Editing a nanobody against a bacterial BolA family protein

Target, a bacterial BolA family transcriptional regulator (possibly one domain of it): MTEHKTQLSRASRIETQLRELFSPVHFVLTDQSSQHAGHAGARPGGETHYHLSMHAAAFQGLSRVARQRLVYDALREEFDTGLHALTLDLKEAAGA

Starting binder, a 112-residue nanobody: EVQLVESGGGLVQAGGSLRLSCVASGIPIKMLLNAWYRQPPGNERDWVATISGWIGIEADSVKGRFTVSRDNAKNTLYLQMNSLEPEDTATYYCWDFRLKIWGQGTLVTVSS

Backbone model:
């Protein structure tokens, strides 16, 4: 059986992983790779720079840095395979 | 079906230590975003610690005394509690954010 898992976009993989883990009430992922073409970390084909806005119950009580650490850890494989920059706007669910 | 079952609670003197366990069944714990909460008598549940992947984060009120960890091979989440104080008396609950399930709780009583 042939699966083309590696053909899924990075954005699709990130969205799937984070929705499954955090069950967010707000999720917006923006690909910013074209805005960084020709800079350090850019690659042909893009998929290197993103901004994420996400609201989730797991962030309640966590500092901004702690929230970021949870997200970066969840996406470790994406960073290992070419995600260069991810900026974050992480809020608790009640504060949306 | 997925279940979380806590154990390891009991009566301990101030300054003592306990290690709580939460055994997951029905899903590998490495796929979960887990937390410990505690409910002091007559109060609301308070967040204690969260763990996912390779990082644990403890609440400021217990930082340096409590450590969250997990053992993926045993499918078990741990809370190591050191330098216990009477204020740590509570029922401790295991929680999972992904599946939104609670364990049954384990009572910790810290006597002065």

The site on the target was mostly helical. It combined nonpolar side chains (Leu21, Phe22, Ala57, Ala58, Ala66, Leu70, Ala74) with charged ones (Arg69, Asp73, Arg76, Glu77 and nearby Glu20), while loops supplied Ser23 and the stretch from Gln60 to Ser63, including Leu62.

All structures and outcomes here were predicted by a model, and none was measured. Numbering runs sequentially along each chain and follows no antibody scheme. Below, target residues are marked as such, and all others belong to the binder. Each round was built on the running best and compared with it.

Round 1. The edit p.Ile57Arg replaced a CDR2 side chain that lay against target Leu62, Ala66 and Leu70. Predicted affinity fell sharply. The model found no reliable pose, probably because this nonpolar patch could not accommodate a long, charged residue.

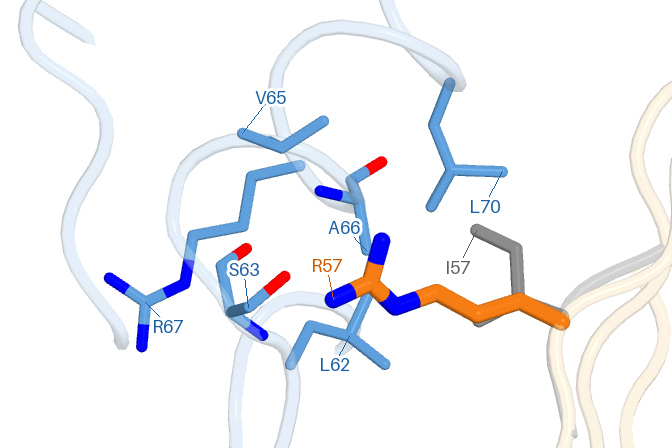
The edit p.Ile57Arg is overlaid on the earlier pose near target Leu62, Ala66 and Leu70, with the old side chain gray, the new one orange and target residues blue. These views use one predicted model apiece and draw its polar contacts as dashes; the text counts only contacts that most of the models share.

Round 2. The edits were p.Leu32Gly in CDR1 and p.Ser52Asn and p.Ile57Gly in CDR2. Leu32 had grazed target Leu21, Ser52 had grazed target Leu70 and Asp73, and Ile57 had covered its nonpolar patch. The set was computed to be highly unfavorable, and no dependable complex emerged. Stripping away the side chain at 57 was a plausible cause, though it was not isolated.

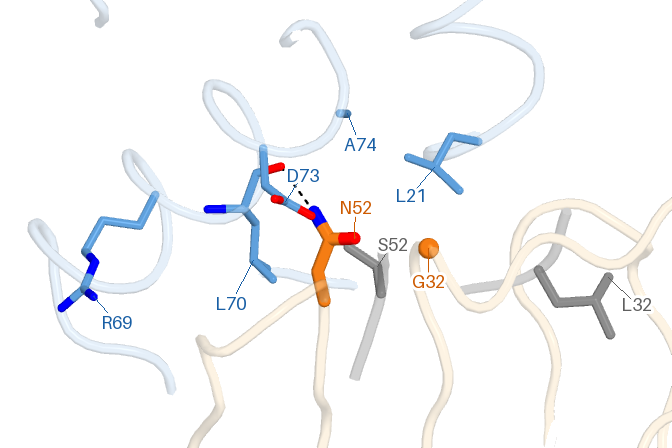
The edits p.Ser52Asn and p.Leu32Gly are shown with target Leu21, Leu70 and Asp73.

Round 3. This round combined p.Leu32Phe, p.Thr50Lys and p.Lys100Tyr. Thr50 in CDR2 had rested on target Leu70, while Leu32 and CDR3's Lys100 had only brushed target Leu21 and Ser23, respectively. By the model, the variant was far less likely to bind. Its placement was uncertain. Lysine may have been a poor neighbor for the target's leucine, but the other edits could have contributed.

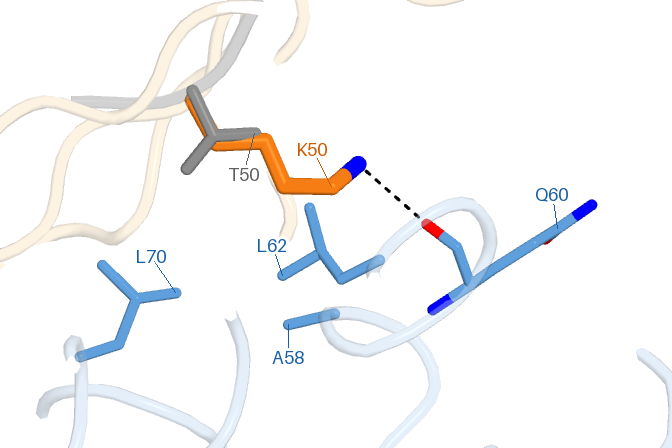
The edit p.Thr50Lys is shown with target Leu62 and Leu70.

Round 4. In CDR3, p.Phe97Tyr came with p.Arg98Leu. Phe97 had lain on target Ala57 and Ala58, and Arg98 had contacted target Glu20 and Leu21, forming a salt bridge with the glutamate. The pair was predicted to be very harmful, so the starting design remained the running best. With no trustworthy pose, contacts could not explain the loss.

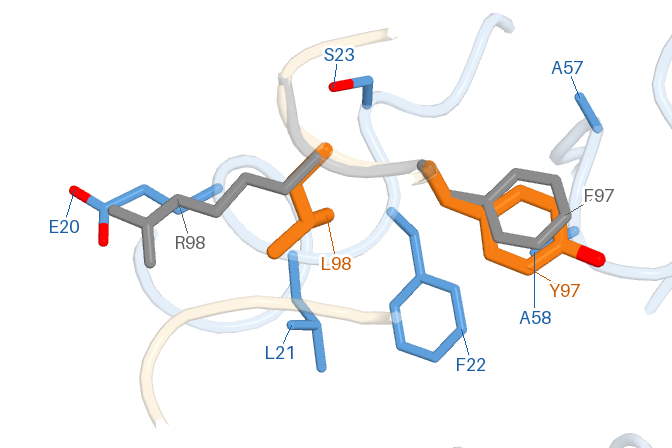
The edits p.Phe97Tyr and p.Arg98Leu are overlaid on the earlier pose near target Glu20, Ala57 and Ala58.

Round 5. The edit p.Trp54Arg changed a CDR2 residue whose backbone hydrogen-bonded to target Asp73. Predicted affinity increased, and the variant became the running best. The bond persisted, and framework Trp47 gained contact with target Gly61. Arg54 sat near the like charge of target Arg76, so the contacts did not readily explain the gain. Attraction to target Asp73 and Glu77 may have outweighed that repulsion.

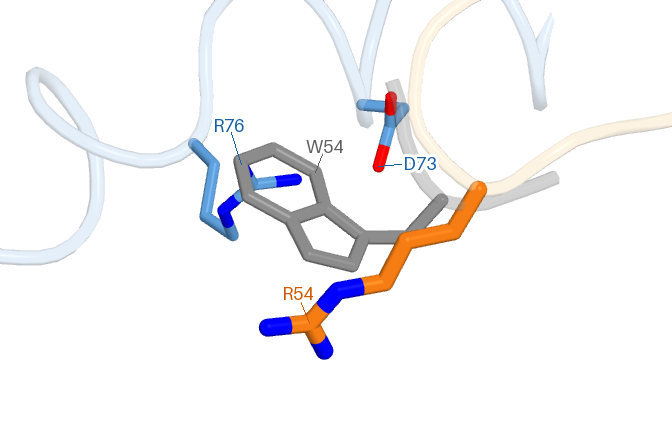
The edit p.Trp54Arg is shown with target Asp73 and Arg76.

Round 6. Made alone, p.Phe97Tyr added a hydroxyl to the ring lying on target Ala57 and Ala58. It was predicted to be harmless but no help, and was not kept. Tyrosine preserved both contacts, and Trp95 reached target Ala96. This suggested that the loss in round 4 involved Leu98, although the background differed.

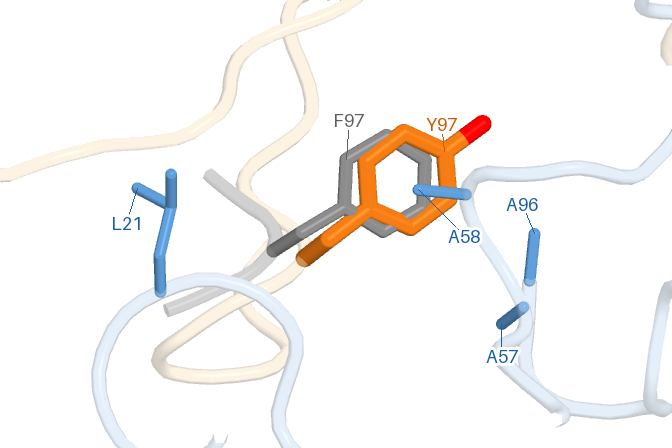
The edit p.Phe97Tyr is shown with target Ala57, Ala58 and Ala96.

Round 7. Next came p.Pro28Asp, p.Ile57Val and p.Arg98Lys. Pro28 in CDR1 had no stable contact, Ile57 covered target Leu62, Ala66 and Leu70, and Arg98 paired with target Glu20. Predicted affinity was essentially unchanged, and the running best stood. Val57 met target Ala66, Arg69 and Leu70, while Lys98 merely skimmed target Glu20, which Leu32 now contacted. The salt bridge therefore appeared dispensable, and a smaller nonpolar residue seemed adequate at 57.

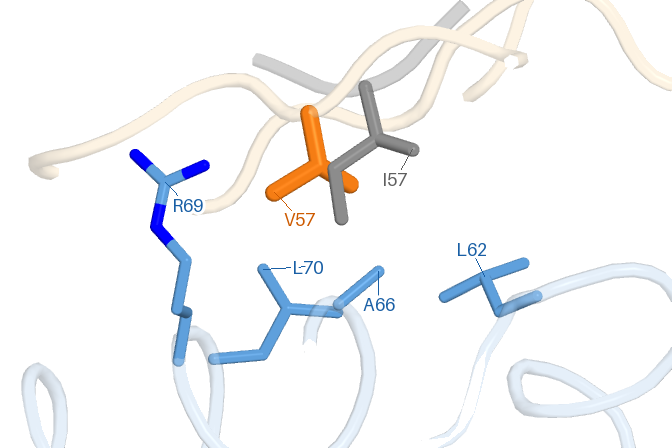
The edit p.Ile57Val is shown with target Ala66, Arg69 and Leu70.

Round 8. The edit p.Lys100His replaced a lysine in marginal contact with target Ser23. The variant was predicted to bind more weakly and was dropped. Histidine made the same faint contact, leaving the cause unclear, though lysine's charge or reach may have mattered.

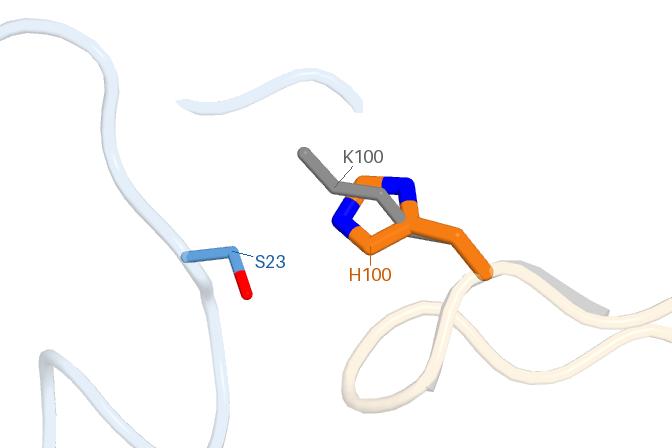
The edit p.Lys100His is shown with target Ser23.

Round 9. The edits p.Ser52Leu and p.Phe97Asn were paired. Ser52 had lightly touched target Leu21, Leu70 and Asp73, and Phe97 had covered target Ala57 and Ala58. The combination was computed to be unfavorable and was set aside. Leu52 settled against target Leu21, Phe22 and Leu70, and Asn97 hydrogen-bonded to the backbone of target Leu21 and Phe22. However, Leu33 in CDR1 lost its contacts with target Leu21 and Ala58, so the new interactions may have cost more than they added.

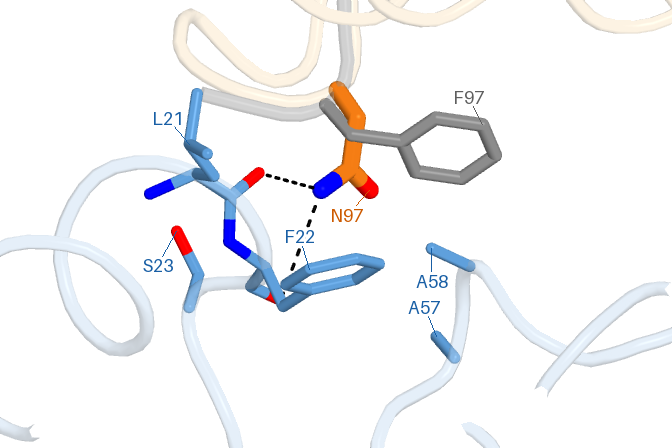
The edit p.Phe97Asn is shown with target Leu21, Phe22 and Ala58.

Round 10. Here p.Gly53Val accompanied p.Phe97Leu. Gly53 in CDR2 had scarcely reached target Asp73, and Phe97 again started on target Ala57 and Ala58. Predicted affinity dropped steeply. Val53 only grazed target Asp73 and Ala74, and Leu97 held only target Ala58. CDR2 also shifted, gaining some contacts while Ile55 left target Leu70 and Ile57 left target Leu62. Poorer overall fit was a possible cause, but neither edit could be singled out.

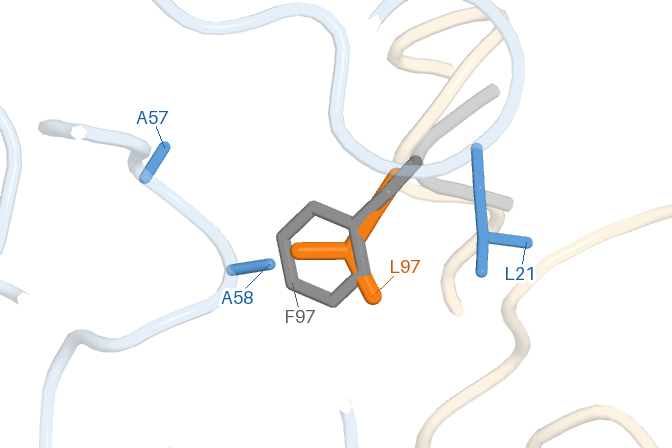
The edit p.Phe97Leu is shown with target Ala57 and Ala58.

Round 11. With p.Lys100Tyr, an aromatic ring replaced the lysine bordering target Ser23. This was predicted to be harmful, and the round 5 design remained the running best. Tyr100 brushed target Ala57, Arg98 gained a hydrogen bond to the backbone of target Glu20, and Trp47 lost target Gly61. Together with round 8, this suggested that flexible, positive lysine suited the position better than a ring.

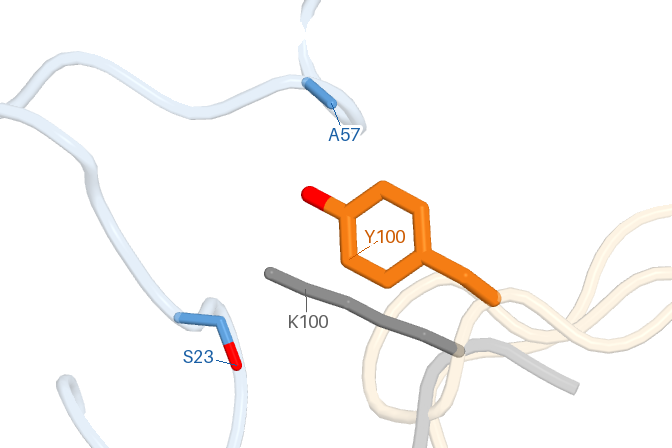
The edit p.Lys100Tyr is shown with target Ser23 and Ala57.

Round 12. The edits were p.Met31Lys, p.Phe97Asn and p.Arg98Lys. Met31 in CDR1 had grazed target Leu21, Phe97 had rested on target Ala57 and Ala58, and Arg98 had bridged to target Glu20. The variant was predicted to bind more tightly, and all three edits were carried forward. Lys31 stayed marginal and Lys98 made no lasting contact, but Asn97 hydrogen-bonded to the backbone of target Leu21 and Phe22 while touching target Ala58. Framework Tyr37 bonded to the backbone of target Gln60, Trp47 reached target Ala66, and Thr50 met target Leu70, although Leu33 lost target Leu21 and Ile57 lost target Leu62. An amide pairs well with exposed backbone and may have helped, but round 9 showed that Asn97 did not guarantee a gain.

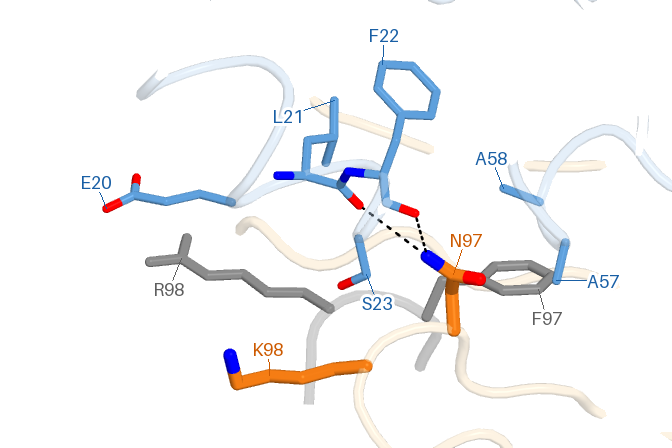
The edits p.Phe97Asn and p.Arg98Lys are shown with target Glu20, Leu21 and Phe22.

Round 13. The pair p.Thr50Met and p.Asn97Gly altered the threonine on target Leu70 and the asparagine bonded to target Leu21 and Phe22. The model made binding far less likely and offered no convincing pose. Glycine could not supply the amide's hydrogen bonds, and methionine may have been too long for position 50. Either could account for the result.

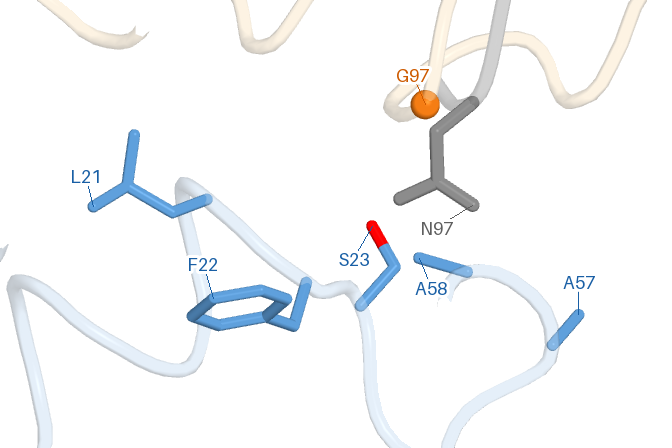
The edit p.Asn97Gly is shown with target Leu21, Phe22 and Ala58.

Round 14. This round joined p.Arg54Asp, p.Ile55Val and p.Leu99Asn. Arg54 had leaned on target Arg76 and Ile55 on target Arg69 and Asp73, while Leu99 in CDR3 had no regular partner. Predicted affinity decreased, and the edits were discarded. Asp54 made a salt bridge to target Arg76 and a backbone hydrogen bond to target Asp73, but brought its charge close to that aspartate. Val55 contacted target Arg69, Leu70 and Asp73. Tyr37, Trp47 and Asn97 lost their links to target Gln60, Ala66 and Ala58, respectively. Those losses and the repulsion may have outweighed the new salt bridge.

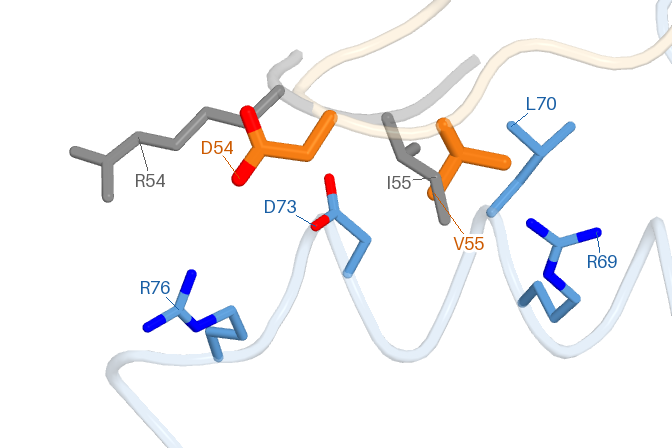
The edits p.Ile55Val and p.Arg54Asp are shown with target Arg69, Asp73 and Arg76.

Round 15. In CDR2, p.Gly53Leu was combined with p.Ile57Val. Gly53 had hardly touched target Asp73, and Ile57 had lain across target Ala66, Arg69 and Leu70. The pair was computed to be favorable and entered the running best. Leu53 spanned target Leu21 and Ala74, and Val57 retained the isoleucine's partners. Leu33 regained target Leu21, while Arg54 added a salt bridge to target Asp73 and a hydrogen bond to its backbone. Leucine may have reached nonpolar surface beyond the range of glycine or valine at 53, although it was not tested alone.

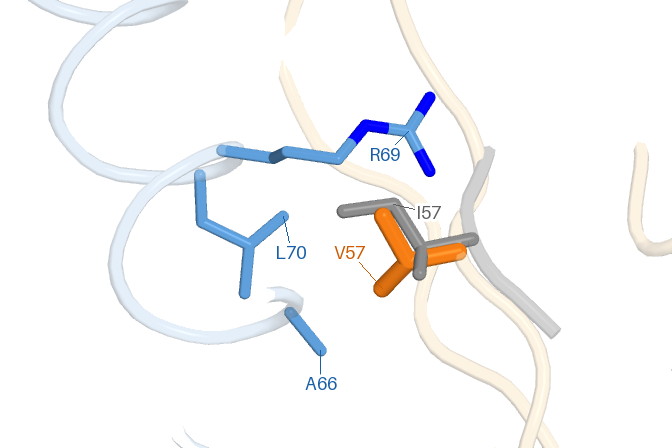
The edit p.Ile57Val is shown with target Ala66, Arg69 and Leu70.

Round 16. The edits were p.Ile29Val, p.Ser52Leu and p.Gly56Glu. Ile29 in CDR1 had no persistent contact, Ser52 brushed target Leu21 and Leu70, and Gly56 in CDR2 brushed target Arg69. The set was predicted to be neutral and was not adopted. Val29 and Glu56 found no stable partners, whereas Leu52 engaged target Leu21, Phe22 and Leu70, and Leu32 and Tyr37 gained contacts. These gains were apparently offset, as Leu33 lost target Leu21, Leu53 lost target Ala74, and Arg54's backbone lost its bond to target Asp73.

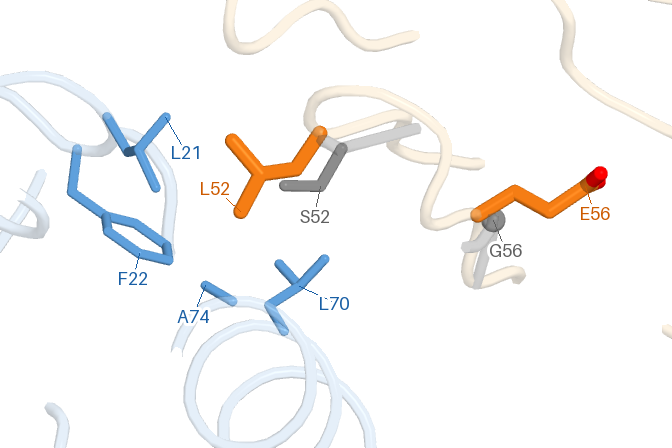
The edits p.Ser52Leu and p.Gly56Glu are shown with target Leu21, Phe22, Leu70 and Ala74.

Round 17. The edits p.Ser52Leu and p.Gly56Glu were made by themselves, starting from the same faint contacts with target Leu21, Leu70 and Arg69. Predicted affinity stayed about level, and the running best was retained. Glu56 grazed target Arg69, and Leu52 again covered target Leu21, Phe22 and Leu70. Arg54 and Asn97 each lost a hydrogen bond. As in every Leu52 variant, Leu33 lost target Leu21, suggesting that the two binder leucines competed for one surface.

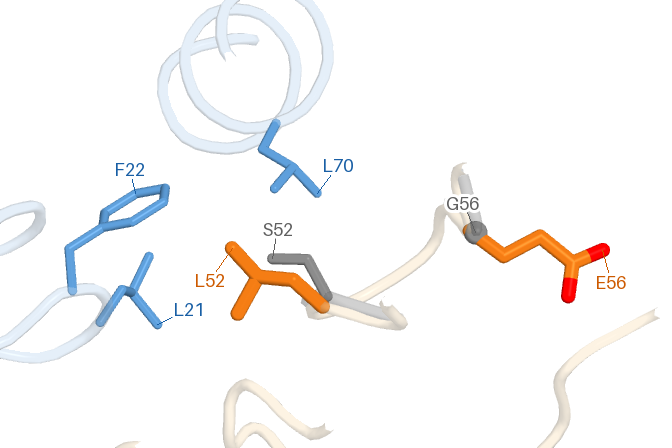
The edits p.Ser52Leu and p.Gly56Glu are shown with target Leu21, Phe22 and Leu70.

Round 18. This round combined p.Leu33Arg, p.Lys98Arg and p.Lys100Asn. Leu33 had covered target Leu21 and Phe22, Lys98 had no stable partner, and Lys100 by then rested on target Ala57. The variant was predicted to bind much more weakly. Arg33 kept only target Leu21, Arg98 skimmed target Glu20 and Ser23, and Asn100 made no lasting contact. Ser52 and the Leu53 backbone gained hydrogen bonds to target Asp73, but Ile55 left target Leu70. A charge on the nonpolar patch and the removal of Lys100 were both plausible causes.

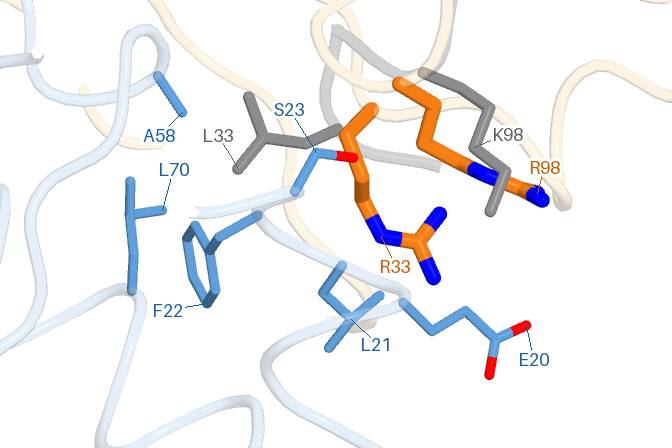
The edits p.Leu33Arg and p.Lys98Arg are shown with target Glu20, Leu21 and Phe22.

The overall best design came from round 15: EVQLVESGGGLVQAGGSLRLSCVASGIPIKKLLNAWYRQPPGNERDWVATISLRIGVEADSVKGRFTVSRDNAKNTLYLQMNSLEPEDTATYYCWDNKLKIWGQGTLVTVSS

It carried p.Met31Lys, p.Gly53Leu, p.Trp54Arg, p.Ile57Val, p.Phe97Asn and p.Arg98Lys. Its interface was modelled with confidence, and it was predicted to bind far more tightly than the starting design.

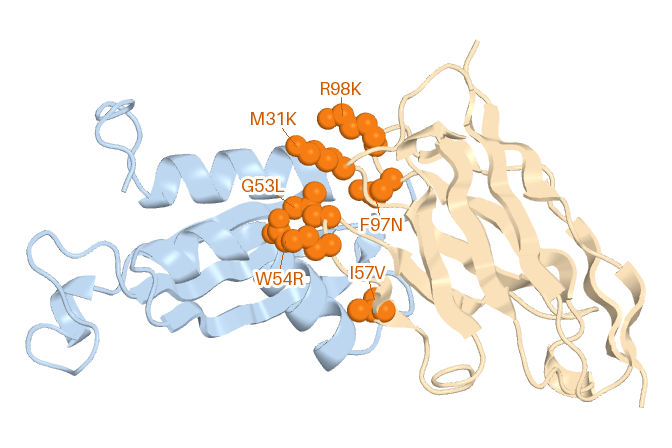
The whole final complex is shown with the target pale blue, the binder pale orange and side chains that differ from the start as orange spheres.

The predictions favored aliphatic side chains over the target's nonpolar surface: Leu33 on target Leu21 and Phe22, Leu53 on target Leu21 and Ala74, and Ile55 with valine or isoleucine at 57 around target Leu70. Compact Thr50 also met target Leu70, and Trp47 covered target Gly61, Leu62 and Ala66. Polar contacts completed the favored interface, with Asn97 and Tyr37 bonding to the target's backbone and Arg54 pairing with target Asp73 and Glu77. Single edits supported arginine at 54 and lysine at 100, while most other preferences were inferred from combinations.

The predictions argued against arginine at 57 and rings at 100 and, less directly, against charge at 33, long side chains at 50, aspartate at 54, leucine at 98 and glycine at 57 or 97. Extra bulk at 52, which seemed to displace an existing contact, brought no predicted benefit.